Reading side-chain swaps in a minibinder for a cyanobacterial HMA domain

A lone tyrosine sits in a loop of the target, a heavy-metal-associated (HMA) domain-containing protein from Cyanobacteriota. It shares the binding site with a pair of cysteines, several alanines and some lysines, and a minibinder of 86 residues lays its third and fourth helices across this surface. Every structure and outcome here comes from computation, and none from experiment.

Target sequence: MSLQLKVPKLACAACVNTVTKAIRSVDTTAKVEADPKTKIVRIDTQREEAEIKAAIASVGYPAA

Starting binder: SRRARYRIYIRLFEAFSRDRAAGREAFREMVRDKGLSDDEINDYAKDLDDQTDIVEFRIRNGSAAAAQEAKDEFAELMEEIMEEIN

Predicted structure:
Amino acid sequence: MSLQLKVPKLACAACVNTVTKAIRSVDTTAKVEADPKTKIVRIDTQREEAEIKAAIASVGYPAA
Amino acid sequence: SRRARYRIYIRLFEAFSRDRAAGREAFREMVRDKGLSDDEINDYAKDLDDQTDIVEFRIRNGSAAAAQEAKDEFAELMEEIMEEIN
């Protein structure tokens, strides 16, 4: 399943790494593509969107 | 050196954390000679504001290690900004 989330506080490569690690803590096989310029994160995952959104919010980067 | 720059960037974080206006002014002073427009300075300052929010969030809601990681991320954001404008 492919998810697309807006993450307004995504600003840099370190932020992308943190968000990616949070997602992979829930789904170790997730494919994550994040763009700090557009603030868009695309996730290919078997997990529910709510679970993915909760993971990234827990590290301080809530999805819009 | 990287260690010296890190200390400078953490002092900037501390300024943002105490008073966002003071933090933004300190950043403006740091980059005053770089030829940036007011809009460009304000855009970078917004990212630093947001990262300050994230550090404060982790202090309230996370471990000491998570808070330290977020401070390190503030410093990395500053490195990226300074590389971009130089």

Each design is compared with the parent, meaning the best design so far. Swaps always belong to the binder, and the residues they contact belong to the target.

Q: On helix 3, the binder's Asp50 rests against the target's Lys9, and on helix 4, Glu76 rests against Ala14. Rank D50M with E76F against the parent: which is predicted to bind more strongly?

A: The parent, by a wide margin. The variant has no reliable modelled position on the target, so contacts cannot show which swap is responsible.

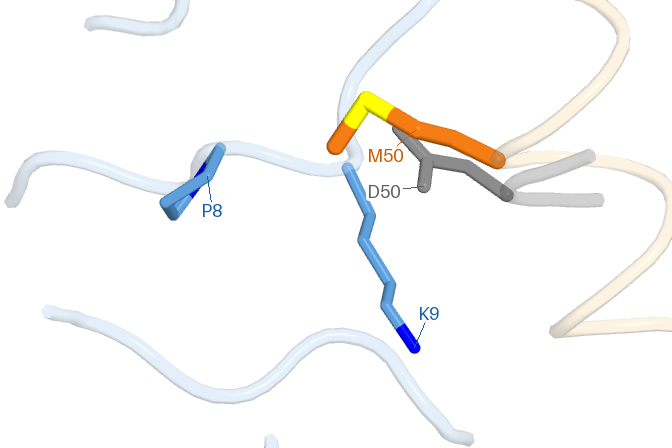
D50M near the target's Pro8 and Lys9, with the old side chain in gray, the new one in orange and target residues in blue. Throughout, dashed lines are the polar contacts of just the one model drawn; the text goes by what most predictions agree on, which may be fewer bonds.

Q: Asp47, on helix 3, touches the target's Ala11, and Asp50 touches Lys9. So if I introduce D47F and D50E, does predicted binding go down?

A: Yes, it drops sharply, and no dependable complex emerges. A phenyl ring may be too bulky beside Ala11, though the longer acid at position 50 could also contribute.

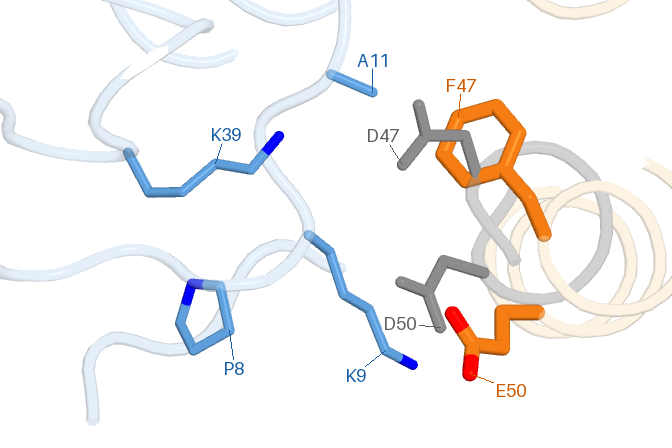
D47F and D50E with the target's Pro8, Lys9, Ala11 and Lys39.

Q: Glu73, on helix 4, lies against the target's Ala14 and hydrogen-bonds to Thr18 and Tyr61, while Asp47 meets Ala11. In what direction, if any, would D47W with E73I move computed binding?

A: Steeply downward. The binder's placement becomes uncertain. A large ring at position 47 is again a suspect, but its effect cannot be separated from that of E73I.

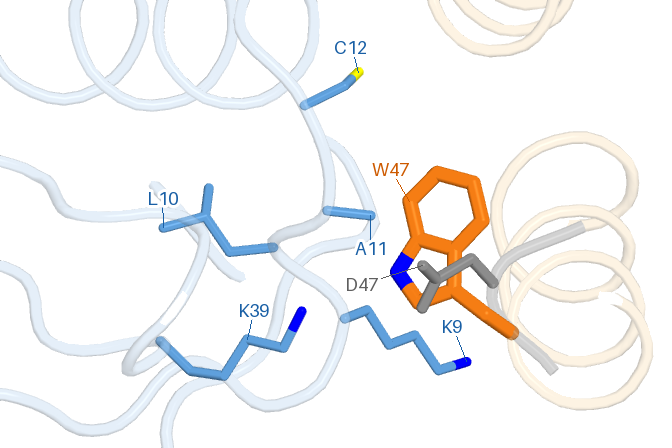
D47W, overlaid on the parent's pose, near the target's Lys9, Ala11, Cys12 and Lys39.

Q: Ile54, on helix 3, nestles against the target's Lys9 and Tyr61, and Leu77, on helix 4, covers Ala11 and Cys12. Would I54R with L77F strengthen the binder's grip?

A: No, the predicted grip is far weaker, with no trustworthy bound arrangement. A long charged chain and a rigid ring may fit poorly where aliphatic side chains lie close against the target.

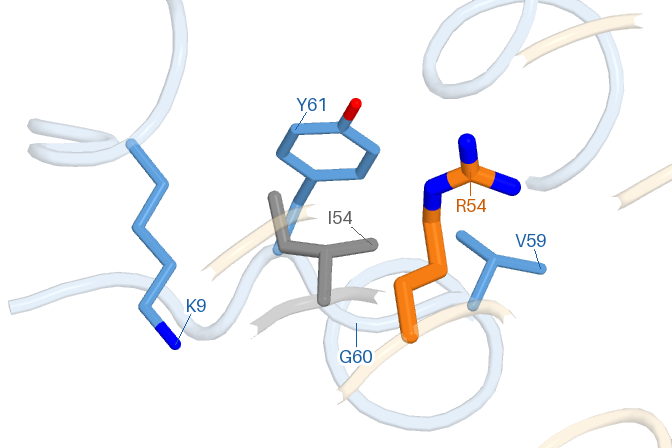
I54R among the target's Lys9, Val59, Gly60 and Tyr61.

Q: Asp53, on helix 3, forms a salt bridge with the target's Lys9. Glu80, on helix 4, touches Cys12 and hydrogen-bonds to the backbone of Ala13. Which should bind more strongly, the parent or the design with D53Q and E80V?

A: The parent is predicted to be stronger, and the variant cannot be placed with confidence. Valine's side chain cannot accept a backbone hydrogen bond, which may explain the loss, although D53Q also removes a charge.

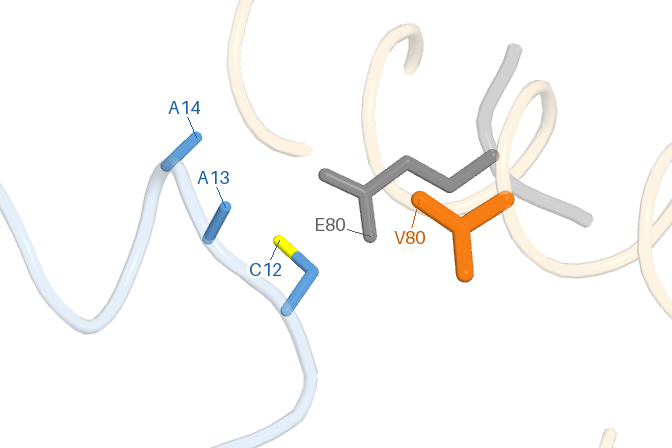
E80V beside the target's Cys12, Ala13 and Ala14.

Q: Glu76 contacts the target's Ala14, and Glu80 contacts Cys12 and Ala13. If I introduce E76K and E80R, does binding go down?

A: Yes, predicted binding falls a long way, and the complex is left unresolved. Turning both acids into long bases probably sacrifices the bond to Ala13, and it brings positive charge to a site that already carries lysines.

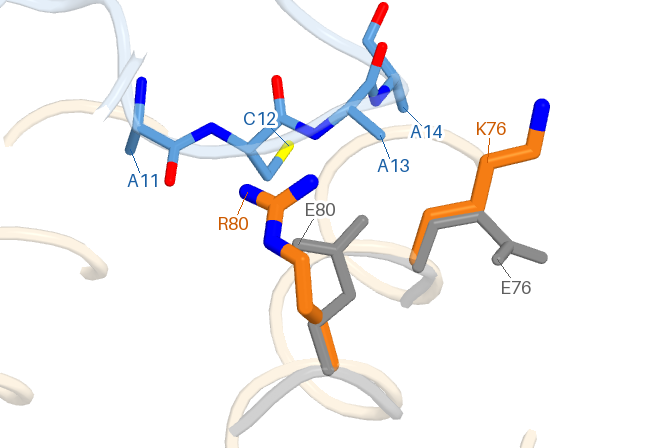
E80R and E76K, overlaid on the parent's pose, with the target's Ala11 through Ala14.

Q: Ile41, on helix 3, has no lasting contact with the target, while Glu76 leans on Ala14. Which way, if at all, would I41F with E76A move binding?

A: Upward in the prediction, and both swaps pass into the new parent. Ala76 only grazes Ala14, and Phe41 still makes no steady contact. Alanine favors helices and may ease the fit, but an indirect effect of Phe41 is also possible.

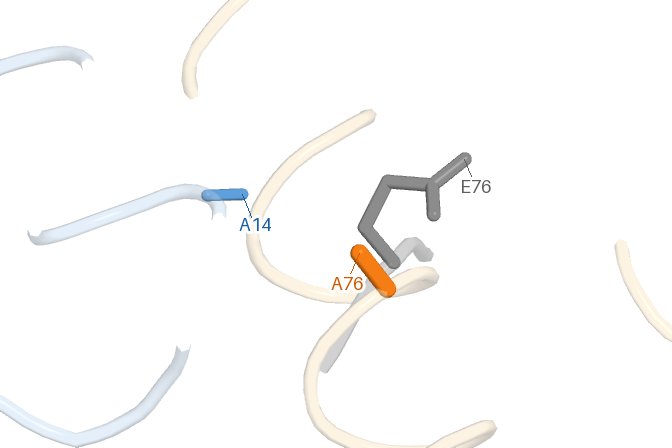
E76A next to the target's Ala14.

Q: In this parent, Asp47 touches the target's Ala11 and also forms a salt bridge with Lys39, while Asp53 pairs with Lys9. Would D47M with D53E tighten the grip?

A: No, the modelled grip weakens greatly, and no convincing placement is found. D53E keeps its charge, whereas methionine cannot form a salt bridge with Lys39, so D47M seems the likelier cause.

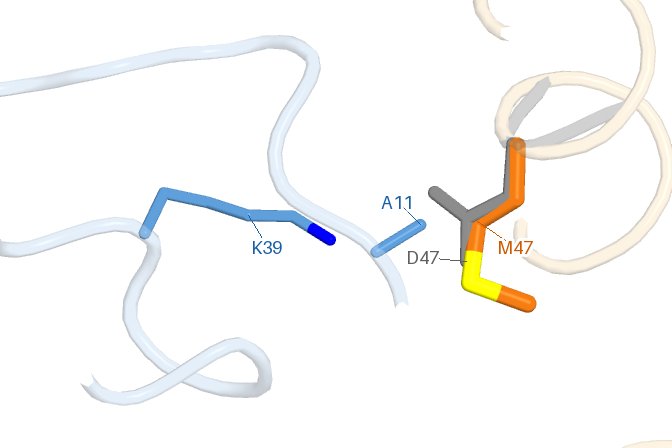
D47M, overlaid on the parent's pose, with the target's Ala11 and Lys39.

Q: Asp53 pairs with the target's Lys9, and Glu84, on helix 4, with Lys37. Rank D53Q with E84R against the parent: which binds more strongly?

A: Neither; they look equivalent in the prediction, and the parent stays. Gln53 hydrogen-bonds to Lys9, and Arg84 has no steady partner. The Lys37 salt bridge therefore seems dispensable, and the tolerance of D53Q here points toward E80V as the trouble in their earlier pairing.

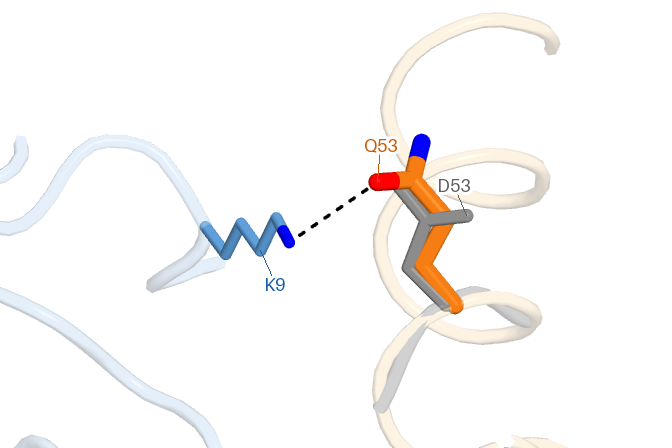
D53Q beside the target's Lys9.

Q: Ile54 sits against the target's Lys9 and Tyr61, and Leu77 against Ala11 and Cys12. So if I make I54T and L77I, does binding go down?

A: Yes, computed binding drops. Thr54 touches Gly60 and Tyr61 and hydrogen-bonds to the Gly60 backbone, but leaves Lys9. Ile77 keeps leucine's partners and adds Cys15. The new contacts may not repay the burial of a polar hydroxyl or the altered shape at position 77.

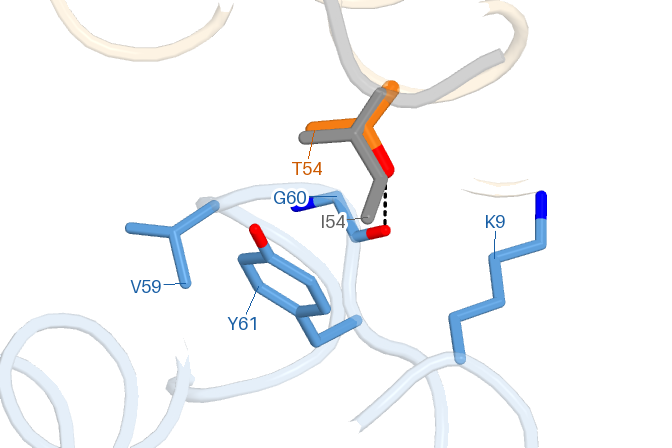
I54T with the target's Lys9, Val59, Gly60 and Tyr61.

Q: Asp53 pairs with the charged tip of the target's Lys9, and Ile54 touches both Lys9 and Tyr61. In what direction, if any, would D53E with I54V move binding?

A: Strongly upward, as modelled, and this design becomes the parent. Glu53 keeps the salt bridge and now also lies against Lys9, while Val54 retains Lys9 and Tyr61. A longer acid beside a smaller, still nonpolar neighbor may cradle the lysine better, though neither swap is tested alone.

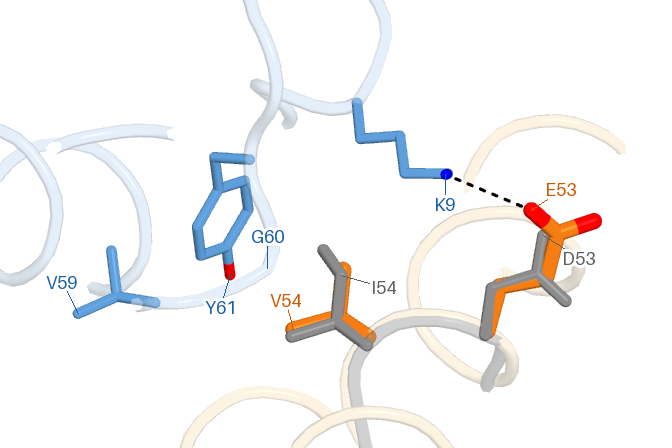
I54V and D53E with the target's Lys9, Val59, Gly60 and Tyr61.

Q: Arg58, on helix 3, touches the target's Val59 and hydrogen-bonds to its backbone. Glu73 meets Ala14 and bonds to Thr18 and Tyr61. Would R58V with E73F strengthen the grip?

A: No, the expected grip is much weaker, and the bound geometry is uncertain. Valine may be too short to reach Val59, or phenylalanine too large for the space by Ala14.

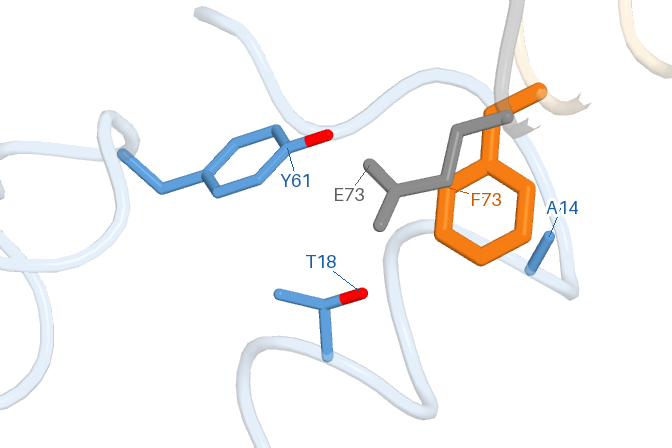
E73F near the target's Ala14, Thr18 and Tyr61.

Q: On helix 3, Gln51 hydrogen-bonds to the target's Tyr61, and Phe57 lies across Ser58, Val59 and Gly60. How does Q51M with F57Y rank against the parent?

A: Their predicted binding is about equal, so the parent is kept. Met51 trades the Tyr61 bond for contact with Cys15, and Tyr57 covers the same stretch as phenylalanine. This suggests that the hydrogen bond from position 51 is replaceable.

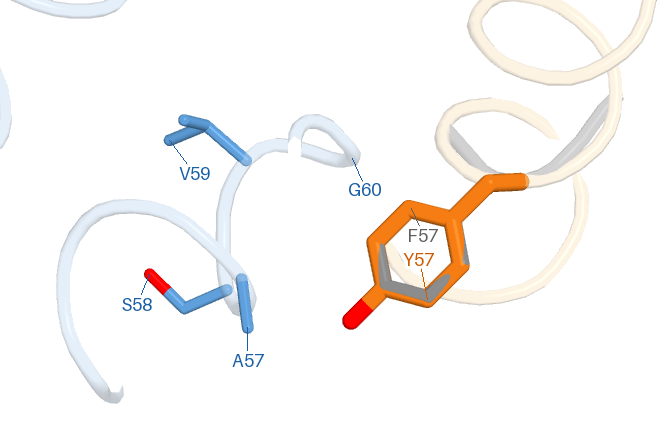
F57Y alongside the target's Ala57, Ser58, Val59 and Gly60.

Q: Asp50 rests on the target's Lys9, and Gln51 bonds to Tyr61. If I introduce D50Y and Q51Y, does binding go down?

A: Yes, it is predicted to drop steeply, with no credible docked arrangement. Adjacent aromatic rings may crowd the interface, and losing an acid near Lys9 could add to the cost.

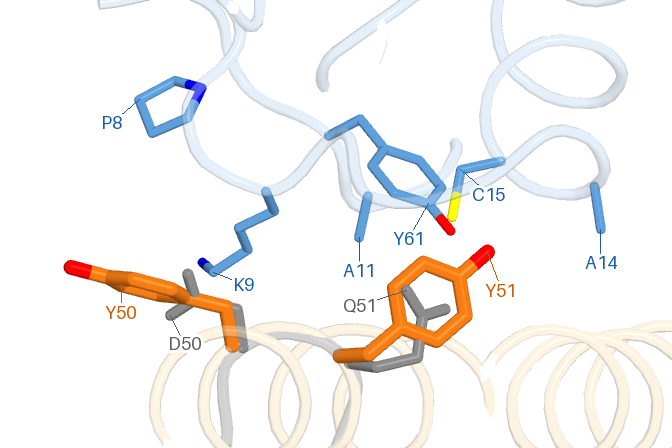
D50Y and Q51Y, overlaid on the parent's pose, near the target's Lys9, Ala11, Cys15 and Tyr61.

Q: Asp47 touches the target's Ala11 and pairs with Lys39, while Val55, also on helix 3, has no regular target contact. Where, if anywhere, would D47E with V55T move binding?

A: Far downward in the prediction. Glu47 still touches Ala11 but loses the salt bridge, Thr55 stays out of steady contact, and Val54 picks up Gly60. Aspartate's length may matter as well as its charge, although threonine could also unsettle the binder's own fold.

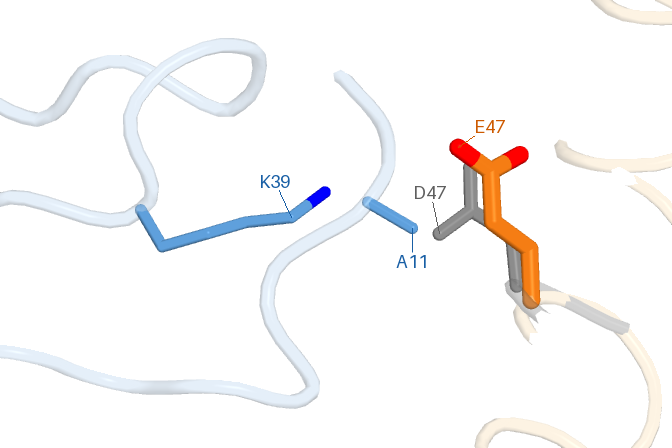
D47E with the target's Ala11 and Lys39.

Q: Ala76 just brushes the target's Ala14, and Glu84 pairs with Lys37. Would A76R with E84W strengthen the grip?

A: No, the computed grip weakens greatly. Arg76 presses against Ala14, and Trp84 gives up Lys37 and only skims Ala11. Since an earlier design loses that salt bridge without evident cost, bulk or charge at position 76, or the tryptophan itself, is a likelier cause.

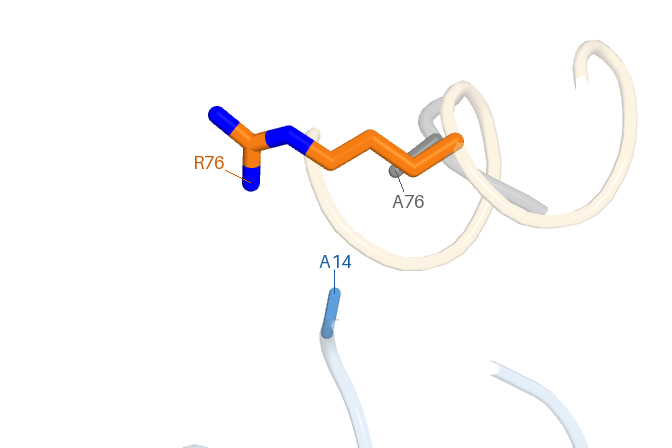
A76R next to the target's Ala14.

Q: Gln51 and Glu73 both hydrogen-bond to the target's Tyr61, and Glu73 also bonds to Thr18 and touches Ala14. Rank Q51V with E73V against the parent: which binds more strongly?

A: The variant is predicted to be far stronger, and it becomes the parent. Those hydrogen bonds are gone. Val73 settles against Ala14 and Cys15, Val51 lightly brushes Lys9, Ala11 and Cys15, and Val54 gains Gly60. Small nonpolar side chains probably suit this patch because they avoid the cost of stripping water from polar groups. The credit belongs to the pair.

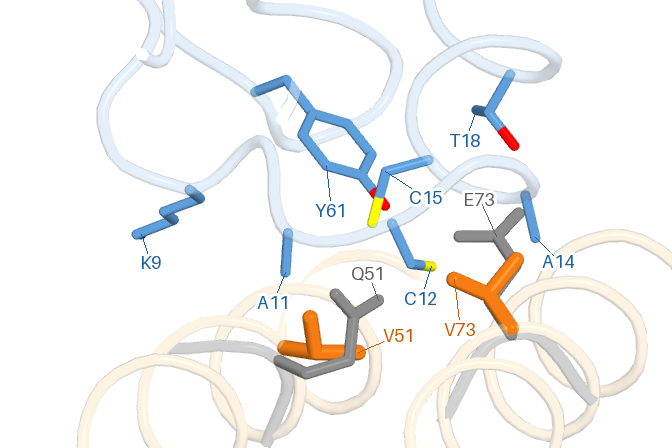
E73V and Q51V among the target's Lys9, Ala11, Ala14, Cys15, Thr18 and Tyr61.

Q: On helix 3, Lys46 grazes the target's Pro8, and Arg58 now rests on Val59 without its hydrogen bond. So if I introduce K46E and R58Y, does binding go down?

A: Yes, modelled binding drops sharply. Glu46 makes no steady contact, while Tyr58 touches Val59 and bonds to its backbone. Elsewhere, Val54 loses the target's Gly60, Phe57 loses Val59 and Val73 loses Cys15. The ring may wedge the surfaces apart, though the charge reversal could contribute.

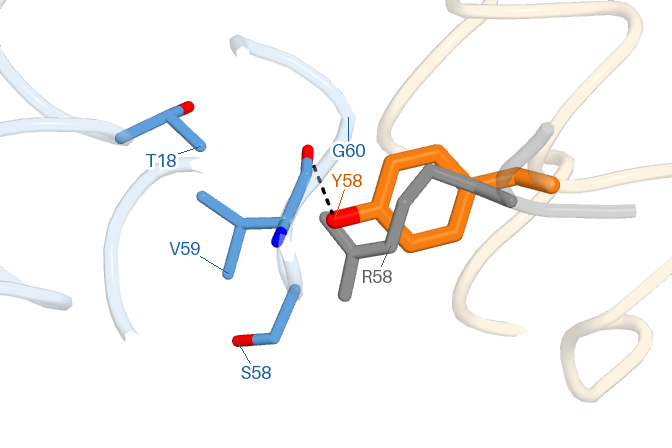
R58Y near the target's Thr18, Ser58, Val59 and Gly60.

The best design of the series carries I41F, Q51V, D53E, I54V, E73V and E76A. It is predicted to bind far better than the starting binder, and its interface is modelled with confidence.

Final sequence: SRRARYRIYIRLFEAFSRDRAAGREAFREMVRDKGLSDDEFNDYAKDLDDVTEVVEFRIRNGSAAAAQEAKDVFAALMEEIMEEIN

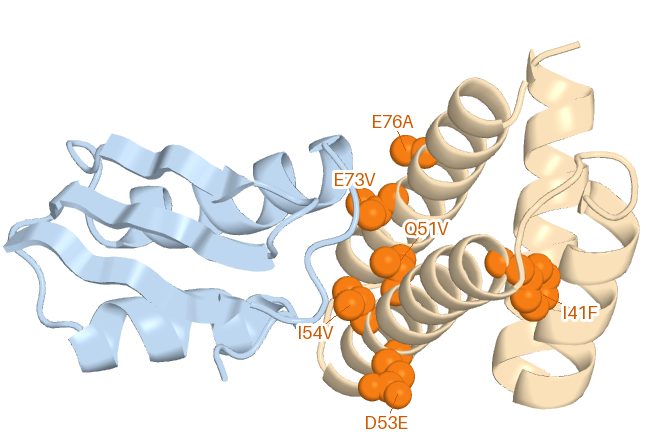
The whole final complex, with the target in pale blue, the binder in pale orange and side chains that differ from the start as orange spheres.

The predictions favor a binder with compact nonpolar side chains at the center of its interface: Val54 against the target's Lys9, Gly60 and Tyr61, Val73 against Ala14 and Cys15 with Val51 nearby, and Leu77 over Ala11 and Cys12. An aromatic ring at position 57, either phenylalanine or tyrosine, covers the target's Ser58 through Gly60, and Arg58 rests on Val59.

Around that center, they favor acids of suitable reach: Asp47 for the target's Lys39, Asp50 and Glu53 for Lys9, and Glu80 for the Ala13 backbone. The salt bridge from Glu84 looks optional, as do hydrogen bonds to the target's Tyr61, and position 76 fares best when small.

The predictions disfavor replacing Asp47, even with glutamate, or giving up Arg58 or Glu80. They also disfavor polar or charged side chains at position 54 and aromatic rings at positions 50, 51, 73, 76 and 77. Because the swaps come in pairs, each of these single-position preferences remains an inference.